# Substitutions in a minibinder against the glycine cleavage system transcriptional repressor

The target was a bacterial glycine cleavage system transcriptional repressor.

Target sequence: MTNFLVVTAMGLDRPGLVSKLARLASDCDCDIVDSRMALFGNEFTLIMMLSGSWASITKIESLLPSLSVELELMTVMKRTSKHTPQNYLSRLEVRFTGKDQRGTMKRITQFLADRSLDLAAVRSFSEELENGEQTQTISLTINIPEKVELEKLEKSIYQLSEEMALDCTIRRMEGTTSRNDRG

Starting binder sequence: SERERLYEQFERMPEHLLAMYEEEKGDPYMARIIKLAIEAAKEKFEKEFGAEAADEMFAEAERLLQ

Folding the sequences together gives this model.
């Protein structure tokens, strides 16, 4: 089972700090699945998402404090443990197609806000058909929390499409490899 | 003063993380990671300085991320 750890490091910007942190992750058999760094005057802040086995994440959790002292960094860590199957980190791709009309995005964003749903991506474009009609395609990627029942949500999305007089397709996008992941 | 240094670093961390969030708000995956980073910073601050201080220190960040 893959475990995840978010590591935040802050301190004075000096050469080699990021590489030393990355080396620790590698030495613990962790992968850096995403990272972001920003400079704020003479300080930096780095955020890393690490992945690894339970043992690998436990190892870096035990070793990072000593390295932080050595490097004069403040670090904080939080597991985003996915002990359950990855289908609880599901995404839906929702595509609305139809007549270009005002207010569609406002209704969509209100729908998501009412349900506390996180919008991972949105793309919208208009196309003029040969007969001069304007069509709009809106594609959304929605992050689905564990507590949300997908069938119920999908039904609500289709109902929204009917209210907007738009065609709708929904596709489940899962990152899981197996439902019965081993620990 | 190691405790004073730690407090000063925590004082700046919400500002840094919010600035990074503003740069990344068009990327919901990265925005989620930044939210987790803020949660972690608050949890660590709470352990060192107590829940009331943590709520006060991180109130602005948590409000803006709602």
């Amino acid at each position: 089972m893959t475990n995840f750890l978010v590591v935040t490091a802050m301190g004075l910007d000096r050469p080699g700090l990021v590489s030393k942190l990355a080396r620790l992750a590698s030495d613990c058999d962790c992968d850096i699945v995403d990272s972001r760094m920003a400079l704020f005057g003479n300080e930096f802040t780095l955020i890393m998402m690490l992945s690894g086995s339970w043992a690998s994440i436990t190892k870096i959790e035990s070793l990072l404090p000593s390295l932080s002292v050595e490097l004069e960094l403040m670090t904080v860590m939080k597991r985003t443990s996915k002990h359950t199957p990855q289908n609880y980190l599901s995404r839906l791709e929702v595509r609305f197609t139809g007549k270009d009309q005002r207010g569609t995005m406002k209704r969509i964003t209100q729908f998501l806000a009412d349900r506390s749903l996180d919008l991972a991506a949105v793309r919208s474009f208009s196309e003029e058909l040969e007969n001069g009609e304007q069509t709009q395609t809106i594609s959304l990627t929605i992050n689905i929390p564990e507590k949300v029942e997908l069938e119920k949500l999908e039904k609500s999305i289709y109902q929204l499409s009917e209210e907007m007089a738009l065609d709708c397709t929904i596709r489940r996008m899962e990152g899981t490899t197996s439902r019965n992941d081993r620990g | 003063s190691e405790r004073e240094r730690l407090y000063e670093q925590f004082e700046r961390m919400p500002e840094h993380l919010l600035a990074m969030y503003e740069e990344e708000k068009g990327d919901p995956y990265m925005a989620r990671i930044i939210k987790l980073a803020i949660e972690a910073a608050k949890e660590k601050f709470e352990k060192e300085f107590g829940a009331e201080a943590a709520d006060e220190m991180f109130a602005e960040a948590e409000r803006l991320l709602q």

All structures and effects on binding were predicted computationally rather than measured.

## Round 1: L36A

L36A, in the binder's second helix, decreased predicted affinity. Leucine had rested against target strand residues V6, K78 and T80, whereas alanine only grazed V6 and K78. Binder A37 also lost contact with target I47. The methyl group was probably too small to cover this patch, and L36 stayed.

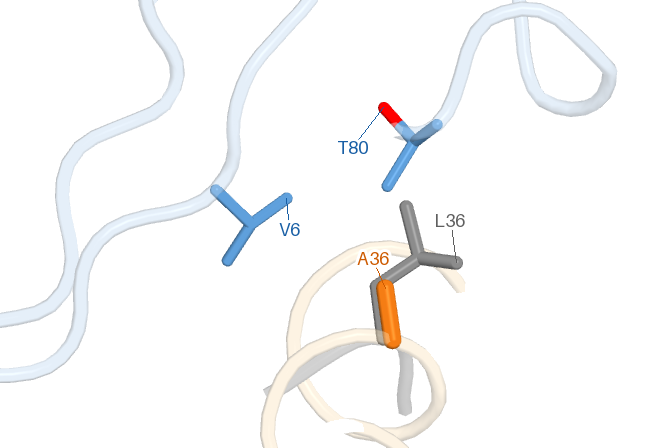
L36A beside target V6 and T80, with the old side chain gray, the new one orange and target residues blue. Only one of the repeated predictions is pictured each time, with dashes for its possible hydrogen bonds; the text follows the consensus of the predictions, so the two can differ.

## Round 2: E43K

Predicted affinity fell with E43K in the second helix. The binder's glutamate had formed a salt bridge with target K78, but lysine found no steady partner. Replacing an attractive pair with like charges likely explained the decrease, and the substitution was dropped.

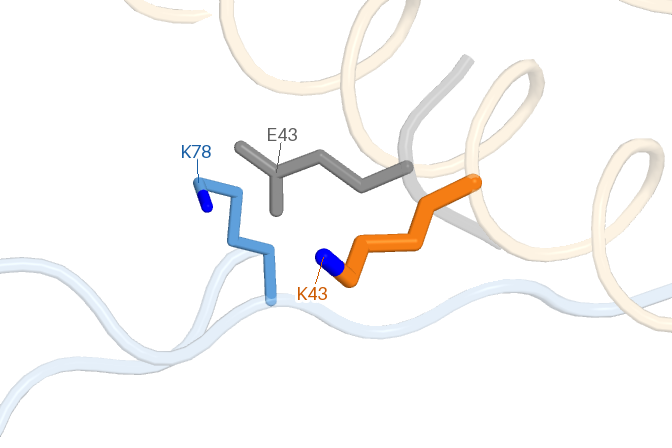
Binder substitution E43K near target K78.

## Round 3: H16N

In the first helix, H16N lowered predicted affinity. Asparagine preserved the hydrogen bond to target T45 and the contact with F40, but no longer reached target M10 or E43. This suggested that the histidine ring contributed packing as well as hydrogen bonding. H16 was retained.

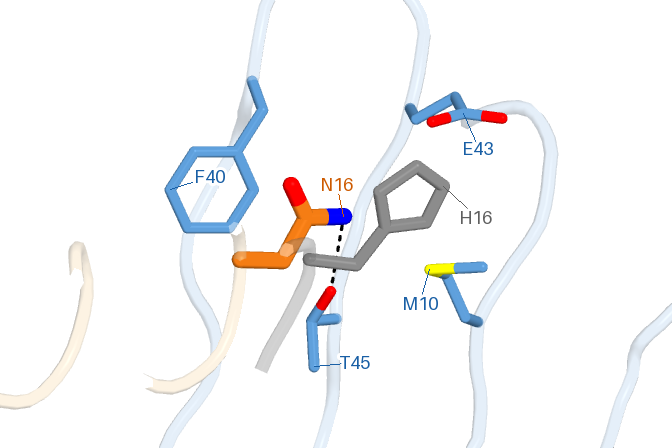
H16N among target M10, F40, E43 and T45.

## Round 4: Q9R

Q9R, in the first helix, left predicted affinity essentially unchanged. Arginine lay against target M74, as glutamine had, and added hydrogen bonds to the backbone of target loop residues E72 and L73. These brought no evident benefit, so the starting design remained the current lead.

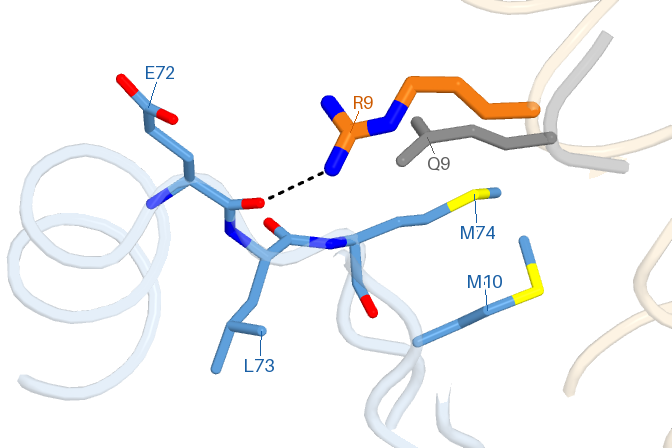
Q9R with target M10, E72, L73 and M74.

## Round 5: R32Y

With R32Y in the second helix, predicted affinity held about level. Arginine had only skimmed the target, while tyrosine hydrogen-bonded to target T80 and leaned on K82. Binder Y29 gained contact with target H83, but binder A37 lost target I47. Gains and losses may have cancelled, and the substitution was not kept.

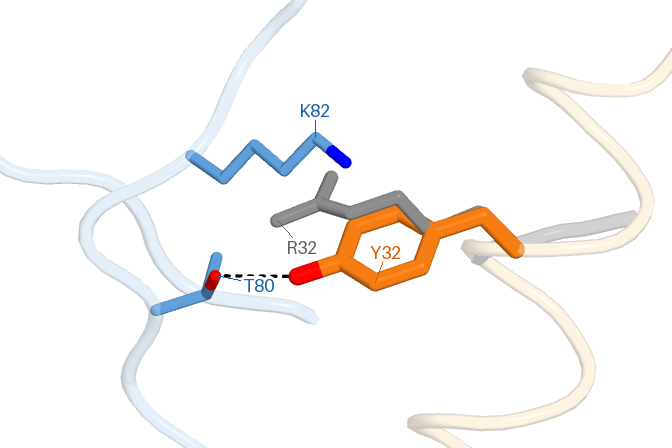
R32Y next to target T80 and K82.

## Round 6: M13Q

The first-helix substitution M13Q decreased predicted affinity and was discarded. Both side chains touched target M10 and M74, and binder Y29 even gained hydrogen bonds to target D34 and H83, so the contacts did not explain the decline. A polar amide may have been costly to bury against two methionines.

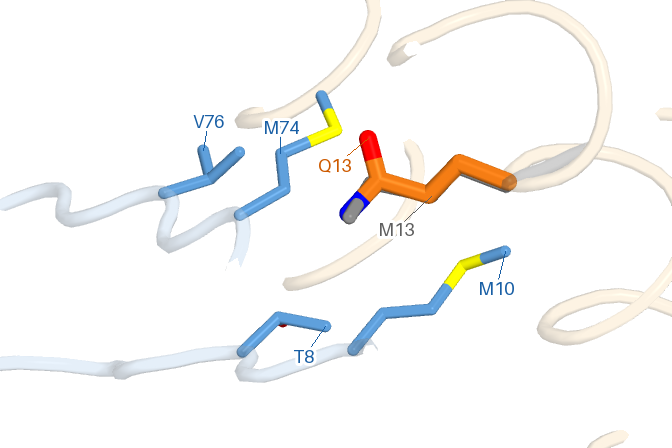
M13Q amid target T8, M10, M74 and V76.

## Round 7: Y29D

Predicted affinity increased with Y29D, early in the second helix. Tyrosine had lain against target D34, whereas aspartate only brushed target T84, P85, Q86 and T176. Neighboring binder M30 gained contact with target S35. Removing the ring perhaps let the helix settle more favorably, although the contacts offered no clear cause. This variant became the current lead.

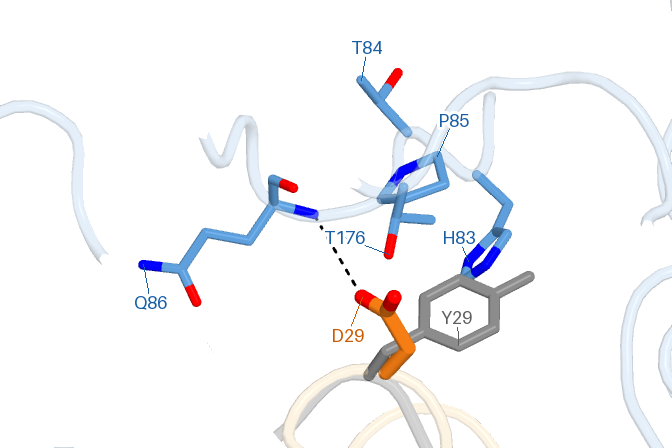
Y29D with target H83, T84, P85, Q86 and T176.

## Round 8: L6M, D27L, E39D and A40E

Combining L6M, D27L, E39D and A40E sharply decreased predicted affinity, and the binder could not be placed reliably. In the current lead, L6 touched target M74, loop residue D27 formed a salt bridge with target R36, and E39 and A40 met target K78 through a salt bridge and packing, respectively. Losing the D27 charge or crowding position 40 could have hurt, but neither was tested alone. All four were dropped.

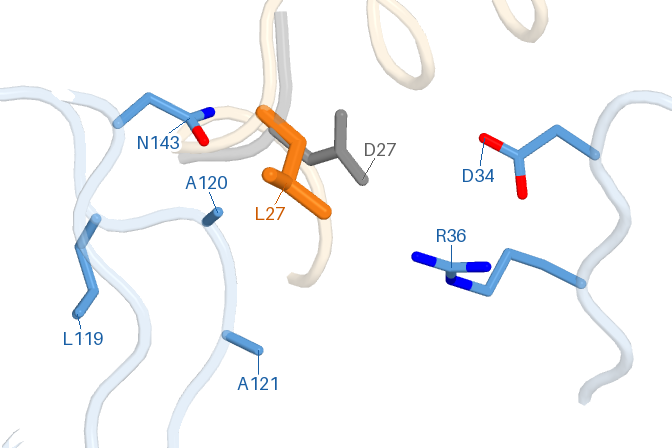
D27L, overlaid on the earlier design's pose, near target D34, R36 and L119.

## Round 9: D29N, I33L, L36K and A41L

The second-helix set D29N, I33L, L36K and A41L produced a large decrease in predicted affinity. Binder N29 met target H83, L33 kept isoleucine's partners, and L41 hardly reached the target. Binder K36 lost target V6, while binder M13 lost target T8 and V76. Removing L36 was a plausible cause given round 1, but its share was unresolved. The set was discarded.

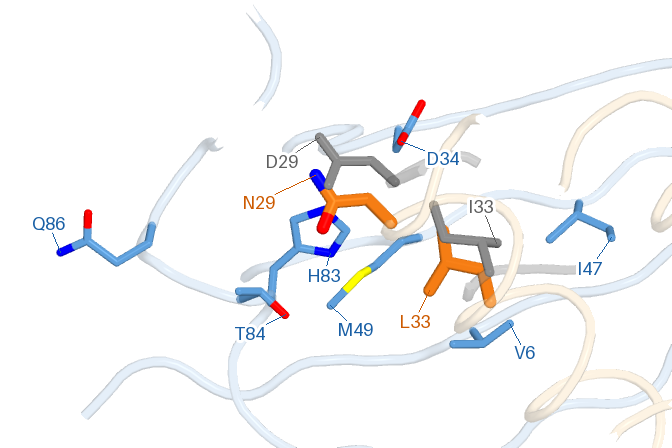
I33L and D29N with target V6, D34, M49, H83 and Q86.

## Round 10: Q9R

On the Y29D background, Q9R made no appreciable difference to predicted affinity. Arginine maintained the contact with target M74, this time without the backbone hydrogen bonds. Either side chain seemed able to supply that packing, and Q9 stayed.

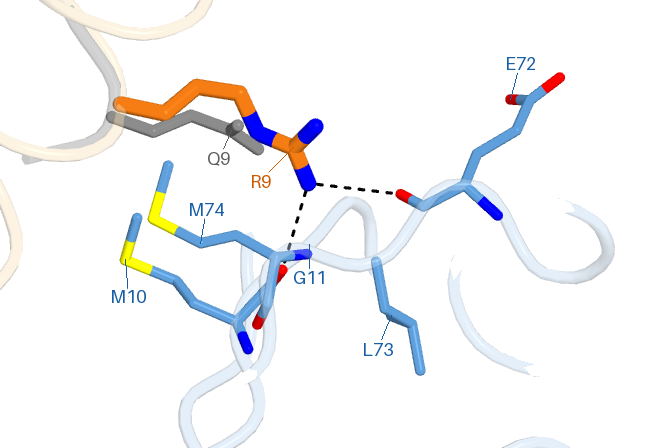
Q9R near target M10, G11, E72, L73 and M74.

## Round 11: F10Y

Predicted affinity was about the same after F10Y in the first helix. Either ring sat against target M74, although binder L6 lost its contact with that methionine. The added hydroxyl found no hydrogen-bond partner on the target, and the current lead stood.

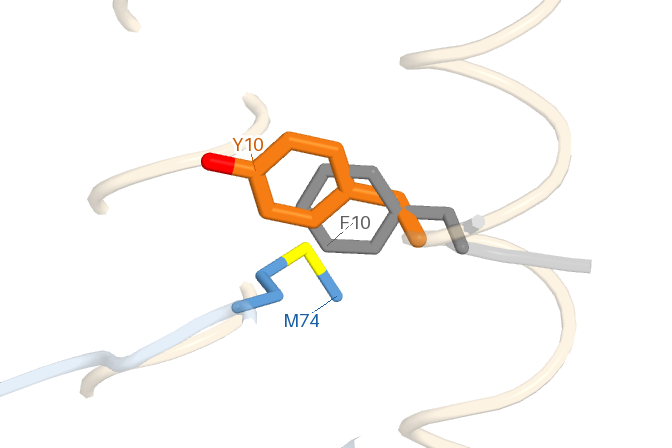
F10Y beside target M74.

## Round 12: E24Y

E24Y, late in the first helix, reduced predicted affinity. Tyrosine still lay along target R36 but traded the salt bridge for a hydrogen bond to the target M37 backbone. Binder M13 also lost target T8. The charge pair appeared more valuable than its replacement, and E24 was kept.

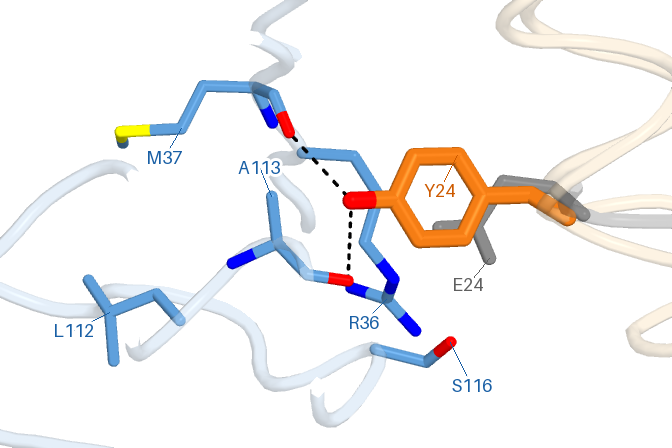
E24Y with target R36, M37 and S116.

## Round 13: K44M

A decrease in predicted affinity followed K44M in the second helix. Methionine preserved the packing against target V76, but its side chain could not donate lysine's hydrogen bond to the target T75 backbone. That missing bond probably mattered, as may the loss of binder L6's contact with target M74. K44 remained.

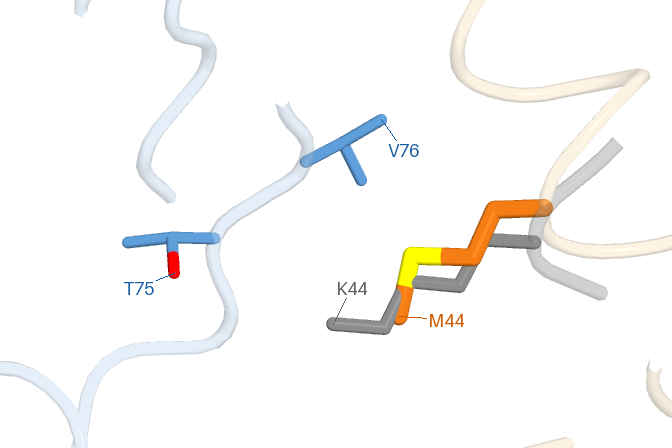
K44M alongside target T75 and V76.

## Round 14: I33Y

I33Y in the second helix raised predicted affinity. Isoleucine had touched target M49 and H83, whereas tyrosine covered M49 and V6, a nonpolar strand surface that plausibly suited its ring. Binder R32 also gained a hydrogen bond to target T80 and contact with H83, and binder L36 reached target K78. The current lead now carried Y29D and I33Y.

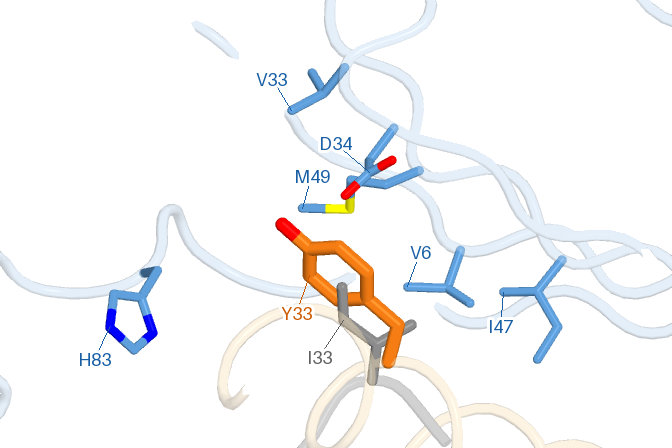
I33Y among target V6, D34, I47, M49 and H83.

## Round 15: M30F

Predicted affinity dropped with M30F in the second helix. Methionine had spanned target D34, S35 and R36, while phenylalanine kept only R36 and added I47. Binder E24 lost its packing against target R36, and binder R32 lost target H83. The ring may have fitted poorly one helical turn from binder Y33. The current lead was unchanged.

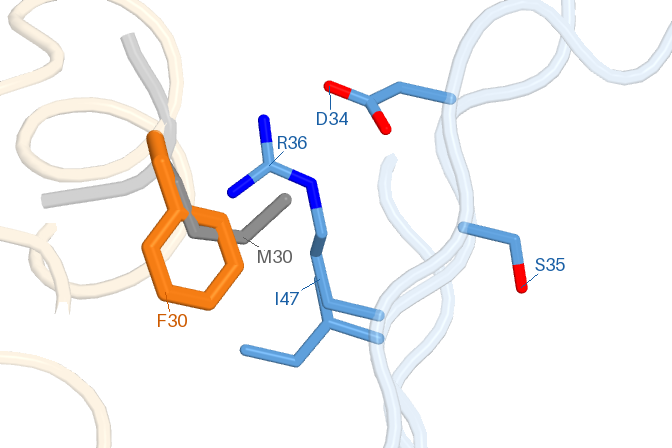
M30F facing target D34, S35, R36 and I47.

## Round 16: Q9R, P14K, M30F and Y33I

Together, Q9R, P14K, M30F and Y33I increased predicted affinity and gave a new current lead. Binder F30 now covered target D34, S35, R36 and I47, and the restored I33 met target V6, D34, M49 and H83. The smaller neighbor may have made room for phenylalanine. Binder R9 kept target M74. Position 14 had no steady target contact before or after, though replacing proline could have stabilized the first helix. No single substitution could be credited.

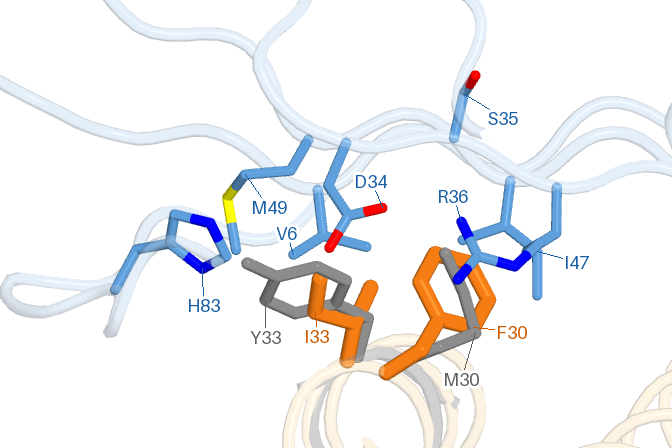
M30F and Y33I with target V6, D34, S35, R36, I47, M49 and H83.

## Round 17: H16E, E39Y, E43W and K44T

Predicted affinity fell steeply with H16E, E39Y, E43W and K44T. Binder E16 kept the hydrogen bond to target T45 but put a negative charge near target E43. Binder Y39 lost target K78, and W43 touched it without a salt bridge. Binder T44 lost the hydrogen bond to target T75 and scarcely reached V76. Several of these changes probably contributed, and none was retained.

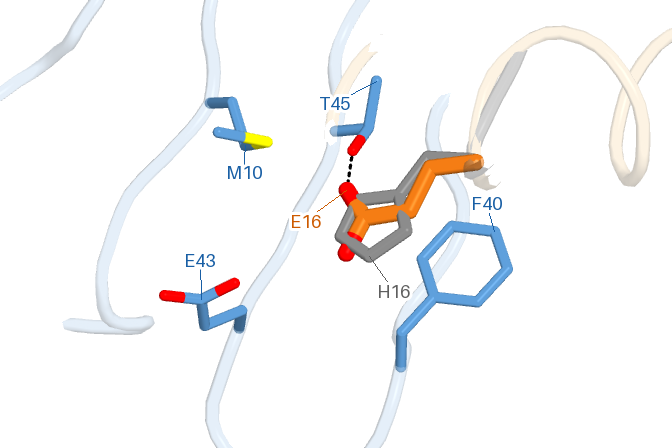
H16E among target M10, F40, E43 and T45.

## Final design and target preferences

The best design came from round 16. It differed from the start by Q9R, P14K, Y29D and M30F, with a much higher predicted affinity and a confidently modelled interface.

Final binder sequence: SERERLYERFERMKEHLLAMYEEEKGDPDFARIIKLAIEAAKEKFEKEFGAEAADEMFAEAERLLQ

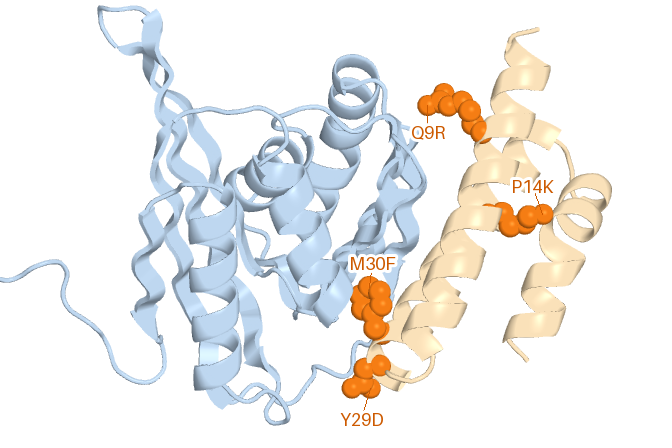
The final complex, with the target pale blue, the binder pale orange and side chains that differ from the start as orange spheres.

The predictions favored two helices laying nonpolar side chains across the target's strands. Binder M13 covered target M10 and M74, with either phenylalanine or tyrosine tolerated at nearby position 10. Binder L36 supplied bulk against target V6. Binder L17 and M20 met target I47 but were never varied. Positions 30 and 33 seemed best chosen together, as methionine with tyrosine or phenylalanine with isoleucine.

Around this core, the predictions favored histidine at binder position 16, glutamates at 24 and 43 facing target R36 and K78, and lysine at 44 reaching the target T75 backbone. Aspartate was preferred to tyrosine at 29. They disfavored a polar amide at 13, a small side chain at 36, aromatic rings at both 30 and 33, and giving up either glutamate's salt bridge.